# Minibinder variants against a halobacterial DUF7344 protein

The target is a DUF7344 domain-containing protein from Halobacteria.

Target sequence: MTGTESFENPVSELHHALRATRRRTVVSLLTNSEEATIPVRSLAREIAAEEHSIPTAAASGEPYRNVYNALSQTHLPTLSSTGVIIYDPKRQKISAGPNLTVAYIIIEMTRPTVTLLFDQPEQRMGEQIMTD

Starting binder: SESEELAFLAALLYARHIRLLSEQGSPEARRVAAEQKEKLINLVRRNPDFTSEQAREIVSVLYNQ

In silico complex, binder last:
Amino acid sequence: MTGTESFENPVSELHHALRATRRRTVVSLLTNSEEATIPVRSLAREIAAEEHSIPTAAASGEPYRNVYNALSQTHLPTLSSTGVIIYDPKRQKISAGPNLTVAYIIIEMTRPTVTLLFDQPEQRMGEQIMTD
Amino acid sequence: SESEELAFLAALLYARHIRLLSEQGSPEARRVAAEQKEKLINLVRRNPDFTSEQAREIVSVLYNQ
Repeated sequence: MTGTESFENPVSELHHALRATRRRTVVSLLTNSEEATIPVRSLAREIAAEEHSIPTAAASGEPYRNVYNALSQTHLPTLSSTGVIIYDPKRQKISAGPNLTVAYIIIEMTRPTVTLLFDQPEQRMGEQIMTD
Repeated sequence: SESEELAFLAALLYARHIRLLSEQGSPEARRVAAEQKEKLINLVRRNPDFTSEQAREIVSVLYNQ
């Protein structure tokens, strides 16, 4: 027991894996892809293009490399550890893991309805009491 | 698999939530529900994790059938 890694908490790990915007974008891109696998460079281009509001074909250089490195070093291993994706670091491509679809529905797809609930928290249900 | 069963249950619950928003919601909630209805239908019809029977059941819940 002493010196052993903490027991995994799958719910906590899934929530952690999906807190990053880039990781949620990967989940959405893979879920909606017509292809069974997506090369990491395609993910990096899509994400860099989105972050800089440019066409995907124009995503290159440092913005692209920054995303590619973050994906390969951090984001894709994190998503893989929860079974959301299968990451092949040798071939630099990803495919659907067994938990992809449930993760997409619960975390990403429901986001607009959850956001709707929290966009109007001040509707006369309570007054703020200011403290000095 | 367990993951596929959970995805099916999650989709059914979300379909019921969407329907309630479209029936009871403000104009903004109804607009969001309409968008989400289309997204859920596309997901369950295209995604191989759902059988045709499961997809029909989810759509049935969305339309109260």

All structures and binding outcomes here are computed, and none is measured.

## Glutamine in place of His17, asparagine in place of Phe50

All told, this variant is predicted to bind more weakly than its parent, the starting design. Binder His17, in helix 1, rests against target Thr113, and loop residue Phe50 against target Thr101. Losing either ring may cost packing, but the variant cannot be placed reliably.

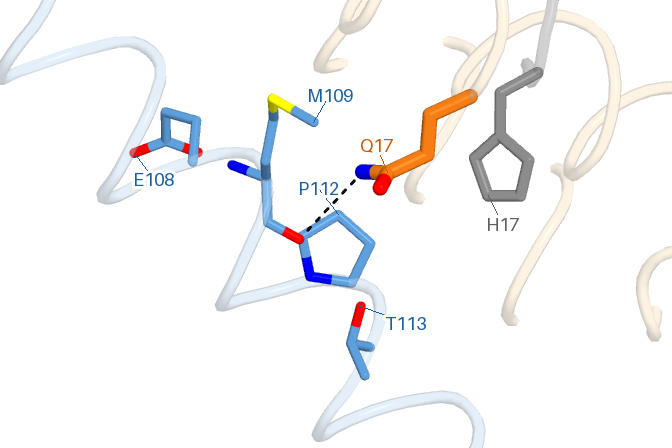
Glutamine (orange) in place of His17 (gray), with target Met109, Pro112 and Thr113 (blue). Here and below, any dashes link polar atoms that lie close in one sampled model; only those that persist from model to model count as bonds in the text.

## Leucine in place of both Ala7 and Phe50

Carrying both leucines, the binder is predicted to bind far worse than the parent. Its Ala7, in helix 1, fits against target Thr101 and Val102. Leucine may crowd that spot or poorly replace the ring at 50, though no dependable pose emerges.

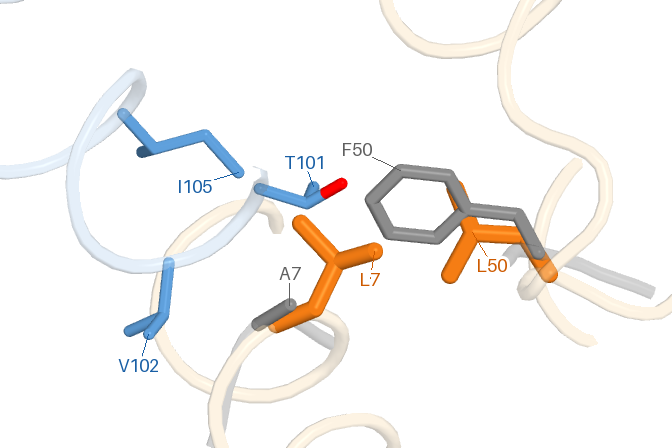
Leucine in place of Ala7 and Phe50, on the parent's pose, with target Thr101, Val102 and Ile105.

## Asparagine in place of Lys39

Once asparagine enters helix 2, predicted binding weakens. Binder Lys39 only grazes target Met109, and the variant's placement is uncertain, so the contacts leave this unexplained.

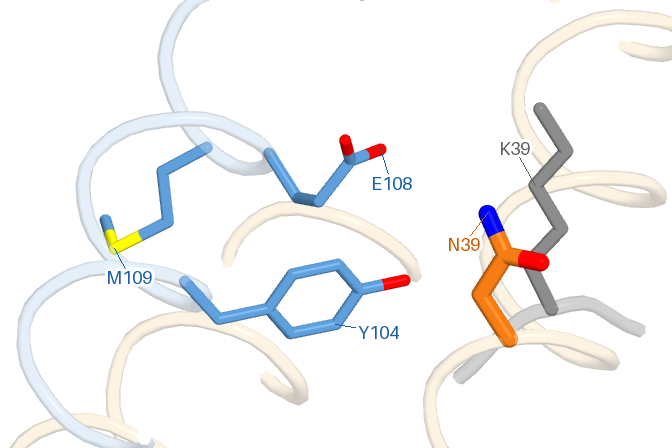
Asparagine in place of Lys39, with target Tyr104, Glu108 and Met109.

## Arginine in place of Leu43

The arginine variant is predicted to bind far more weakly. Binder Leu43, in helix 2, lies against target Tyr104 and Ile105. No reliable pose results, but this hydrophobic patch probably cannot accommodate a long, charged side chain.

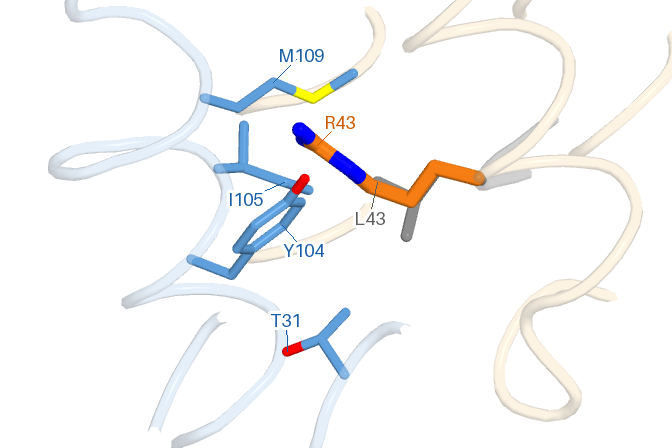
Arginine in place of Leu43, on the parent's pose, with target Tyr104 and Ile105.

## Tyrosine in place of Ala7, glutamine in place of Val32

Carrying this pair, the binder is expected to bind far worse than the parent, and has no settled placement. Tyrosine may be too bulky beside target Thr101 and Val102. Glutamine puts a polar group in helix 2 where valine meets target Pro112 and Leu116.

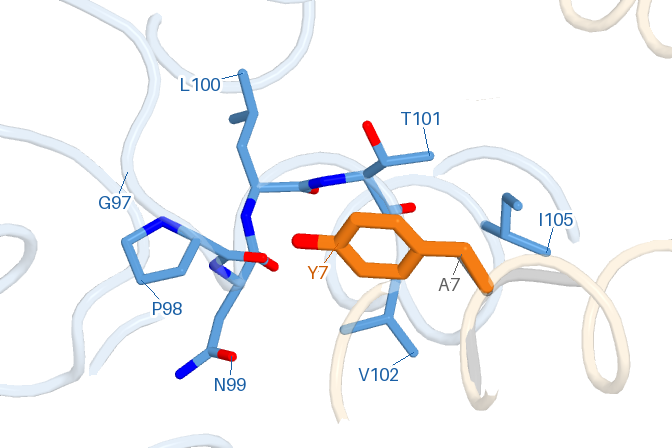
Tyrosine in place of Ala7, on the parent's pose, with target Thr101 and Val102.

## Leucine in place of both Tyr14 and Gln36

Once these leucines are introduced, modelled binding weakens. In helix 1, binder Tyr14 hydrogen-bonds to the target's Met109 backbone and contacts its Met109, Thr110 and Thr113. Leu14 meets only target Ile105 and Met109. That loss may outweigh the gains in helix 2, where Leu36 adds packing with target Glu108 and binder Lys39 forms a salt bridge to it.

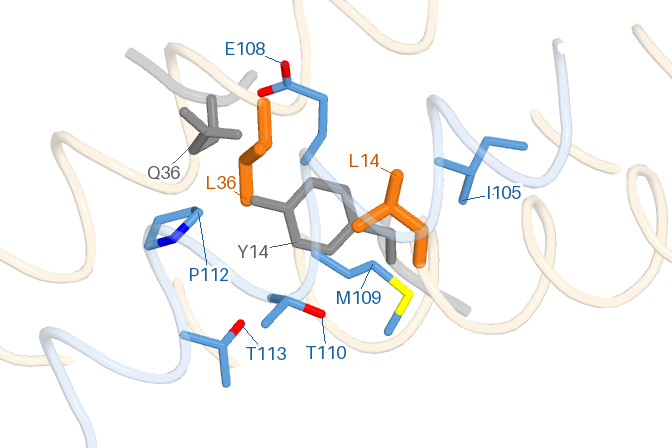
Leucine in place of Tyr14 and Gln36, with target Glu108, Met109 and Pro112.

## Methionine in place of Ser3, asparagine in place of Phe50

Overall, this variant is predicted to bind far more weakly. Binder Ser3, early in helix 1, touches target Pro98 and hydrogen-bonds to target Asn99. Losing its hydroxyl or the Phe50 ring could be responsible, but there is no trustworthy pose to inspect.

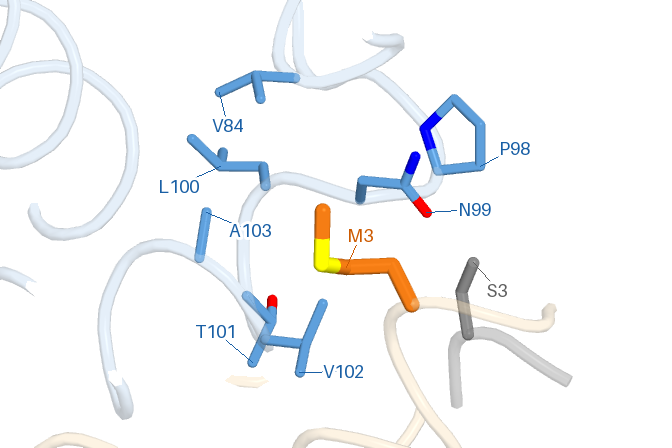
Methionine in place of Ser3, on the parent's pose, with target Pro98 and Asn99.

## Leucine in place of Asn47

Carrying leucine at this loop position, the binder is predicted to bind better and becomes the parent. A hydrogen bond to target Thr101 gives way to packing, which plausibly suits threonine's methyl group. Elsewhere, binder Ala10 meets target Ile106, while binder His17 and Arg46 gain hydrogen bonds to target Thr113 and the Thr31 backbone, respectively.

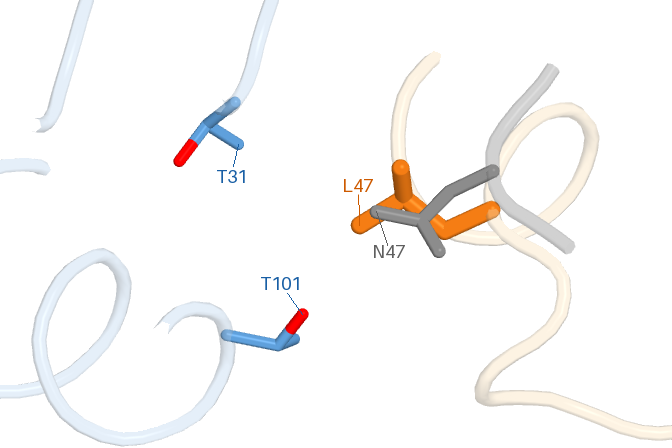
Leucine in place of Asn47, with target Thr31 and Thr101.

## Glutamate in place of Leu9

Once glutamate enters helix 1, computed binding weakens. Unlike leucine, it contacts target Phe7. However, binder Ala10 leaves target Ile106, and binder Tyr14 loses its bond to the target's Met109 backbone, which may cost more than is gained.

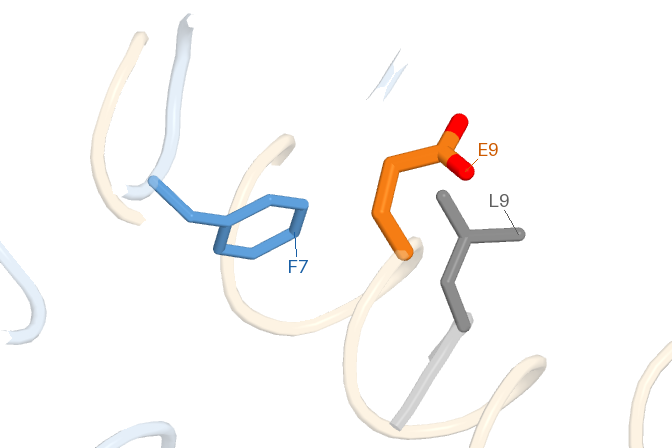
Glutamate in place of Leu9, with target Phe7.

## Phenylalanine in place of Tyr14

The phenylalanine variant is predicted to bind more weakly. Its ring contacts target Ile105, Met109 and Thr110, but the bond to the Met109 backbone disappears with the hydroxyl. Binder His17 also loses its bond to target Thr113, suggesting that this pose relies on polar anchors.

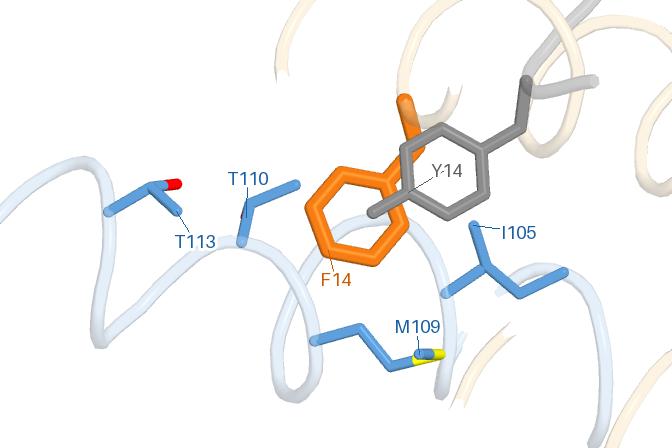
Phenylalanine in place of Tyr14, with target Ile105, Met109 and Thr110.

## Lysine in place of Gln36

Carrying lysine here, the binder is expected to bind worse than the parent. Glutamine only brushes the target, whereas lysine forms a salt bridge with target Glu108. The pose shifts, though, and binder Ser3 and Tyr14 lose hydrogen bonds to the target backbone, apparently a poor trade.

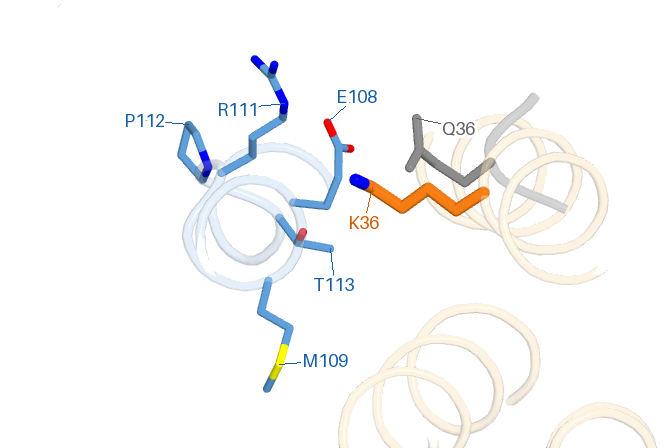
Lysine in place of Gln36, with target Glu108, Met109 and Pro112.

## Glutamate in place of Leu9, lysine in place of Gln36, isoleucine in place of Lys39

Once all three are introduced, predicted binding tightens, and this variant becomes the parent. In a shifted pose, binder Lys36 hydrogen-bonds to the backbone of target Glu108 and Arg111. It and Ile39 both lie against target Met109, while binder Glu9 makes no lasting contact. Glu9 and Lys36 each hurt alone, so hydrophobic Ile39 may enable the combination, although it is never tried alone.

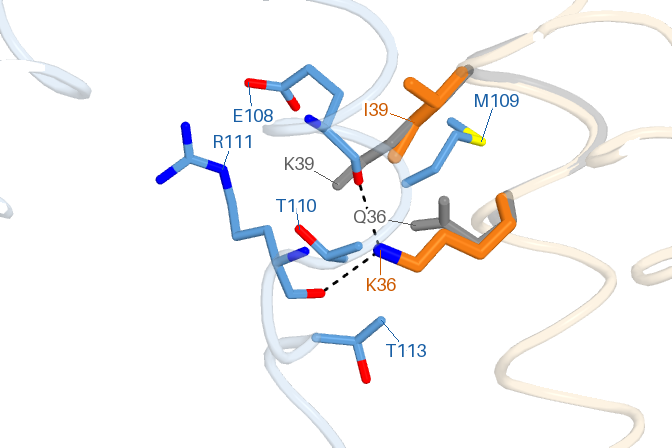
Lysine in place of Gln36 and isoleucine in place of Lys39, on the variant's pose, with target Glu108, Met109 and Arg111.

## Tyrosine in place of both Leu6 and Ile39, asparagine in place of Leu43

All told, this variant is predicted to bind far more weakly, with no credible pose. Binder Leu6 contacts target Val102, Ile39 contacts target Met109, and Leu43 contacts target Tyr104 and Glu108. Bulky rings or the polar asparagine could disrupt this packing.

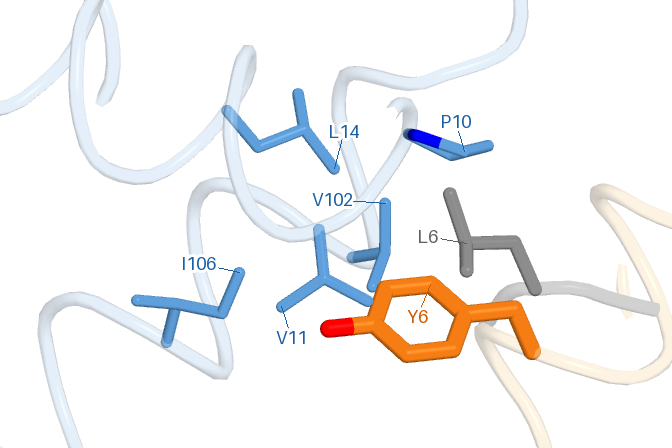
Tyrosine in place of Leu6, with target Pro10, Val11 and Val102.

## Tyrosine in place of Lys36, glutamate in place of Phe50

Carrying these changes, the binder is expected to bind far worse, and its placement is unresolved. Tyrosine probably cannot reproduce lysine's bonds to the target backbone. Glutamate puts a charge where phenylalanine covers target Thr101 and Ile105.

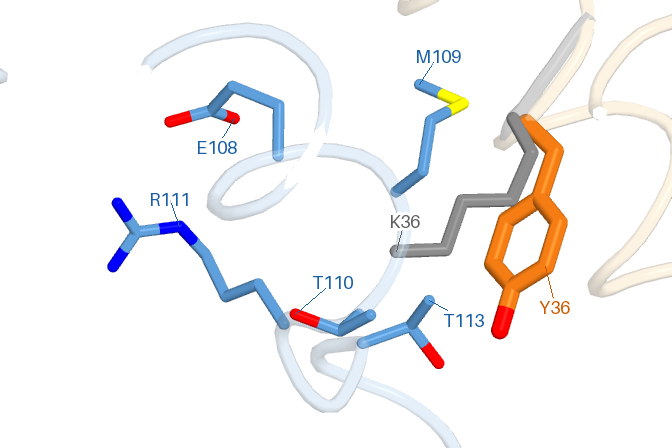
Tyrosine in place of Lys36, on the parent's pose, with target Glu108 and Arg111.

## Leucine in place of Tyr14, valine in place of Glu28, arginine in place of Lys36

Once these are introduced, modelled binding becomes far weaker. Binder Arg36 forms a salt bridge with target Glu108 but approaches target Arg111, which may repel it. Binder Leu14 loses target Ile105, and Val28, in helix 2, only skims target Asp119. The shifted pose also costs packing at binder Ile39, Leu40 and Phe50.

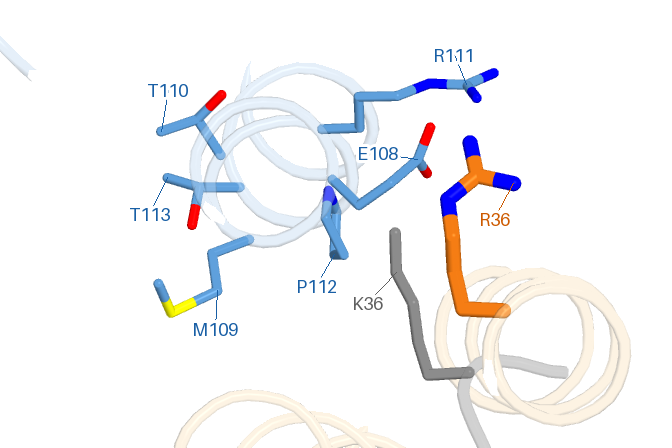
Arginine in place of Lys36, with target Glu108 and Arg111.

## Arginine in place of Glu5, phenylalanine in place of Tyr14

This variant is predicted to bind more strongly and becomes the parent. Position 5, in helix 1, has no steady target contact either way. As the pose shifts, binder Phe14 lies against target Ile105, Glu108 and Met109. Phenylalanine hurts in the earlier parent, but here tyrosine already lacks its backbone bond, so the hydroxyl may be dispensable. The two changes' contributions cannot be separated.

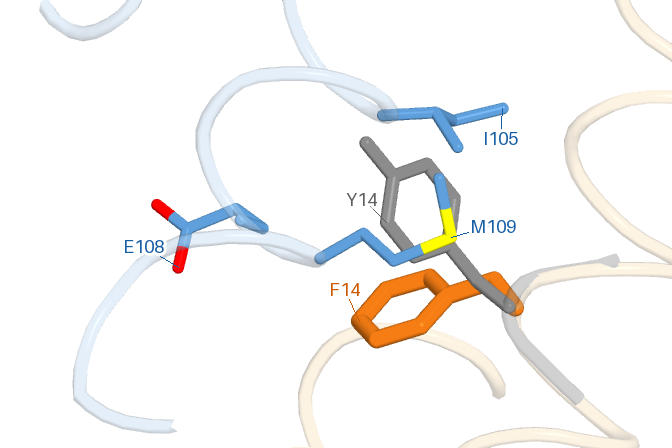
Phenylalanine in place of Tyr14, on the variant's pose, with target Ile105, Glu108 and Met109.

## Threonine in place of His17, asparagine in place of Ile39

Carrying both, the binder is predicted to bind far worse than the parent. Its His17 rests against target Met109, and its Ile39 against target Glu108. In the shifted pose, Thr17 loses steady contact and Asn39 only grazes Met109, suggesting that these small polar residues cannot sustain the packing.

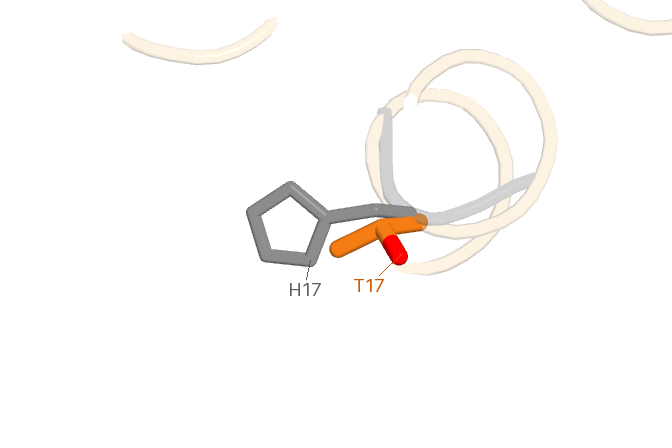
Threonine in place of His17, with the parent laid onto the variant's pose.

## Aspartate in place of Asn42, isoleucine in place of Leu43

Once both enter helix 2, predicted binding tightens, and both are kept. Position 42 makes no steady contact, and Ile43 retains leucine's packing against target Tyr104 and Ile105. Binder Leu47 gains target Thr31, but other contacts are lost, leaving the improvement without a clear explanation.

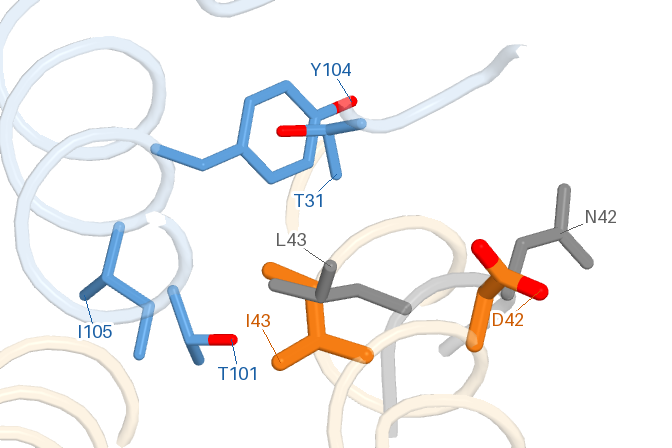
Aspartate in place of Asn42 and isoleucine in place of Leu43, with target Tyr104 and Ile105.

## What the predictions favor

This last variant is the best overall, with predicted binding far stronger than the starting design's. It carries forward Arg5, Glu9, Phe14, Lys36, Ile39, Asp42, Ile43 and Leu47.

Final binder: SESERLAFEAALLFARHIRLLSEQGSPEARRVAAEKKEILIDIVRRLPDFTSEQAREIVSVLYNQ

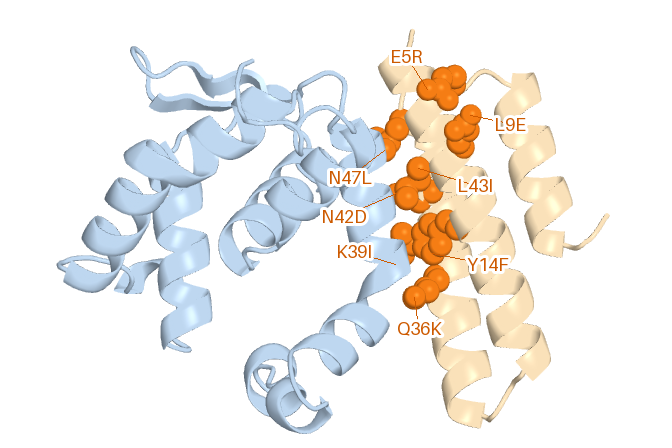
The final complex, with the target pale blue, the binder pale orange and changed side chains as orange spheres.

The predictions favor mostly hydrophobic cover along the target helix from Thr101 to Met109. On the binder, that means leucine at 47, an aliphatic residue at 43, isoleucine at 39 and an aromatic ring at 14, with a hydroxyl where the pose lets it bond. Combined changes also suggest keeping a small residue at 7, histidine at 17 and phenylalanine at 50.

Polar binder residues supply hydrogen bonds around this core: Ser3 to target Asn99, Lys36 to the target's Met109 backbone, Arg46 to target Asn32 and the Thr31 backbone, and Asp49 to target Thr101.

The predictions disfavor arginine at binder position 43, asparagine at 39 and, less certainly, bulk at 7 or polar residues at 50. A salt bridge to target Glu108 is not enough, since every variant that gains one is predicted to bind worse than its parent.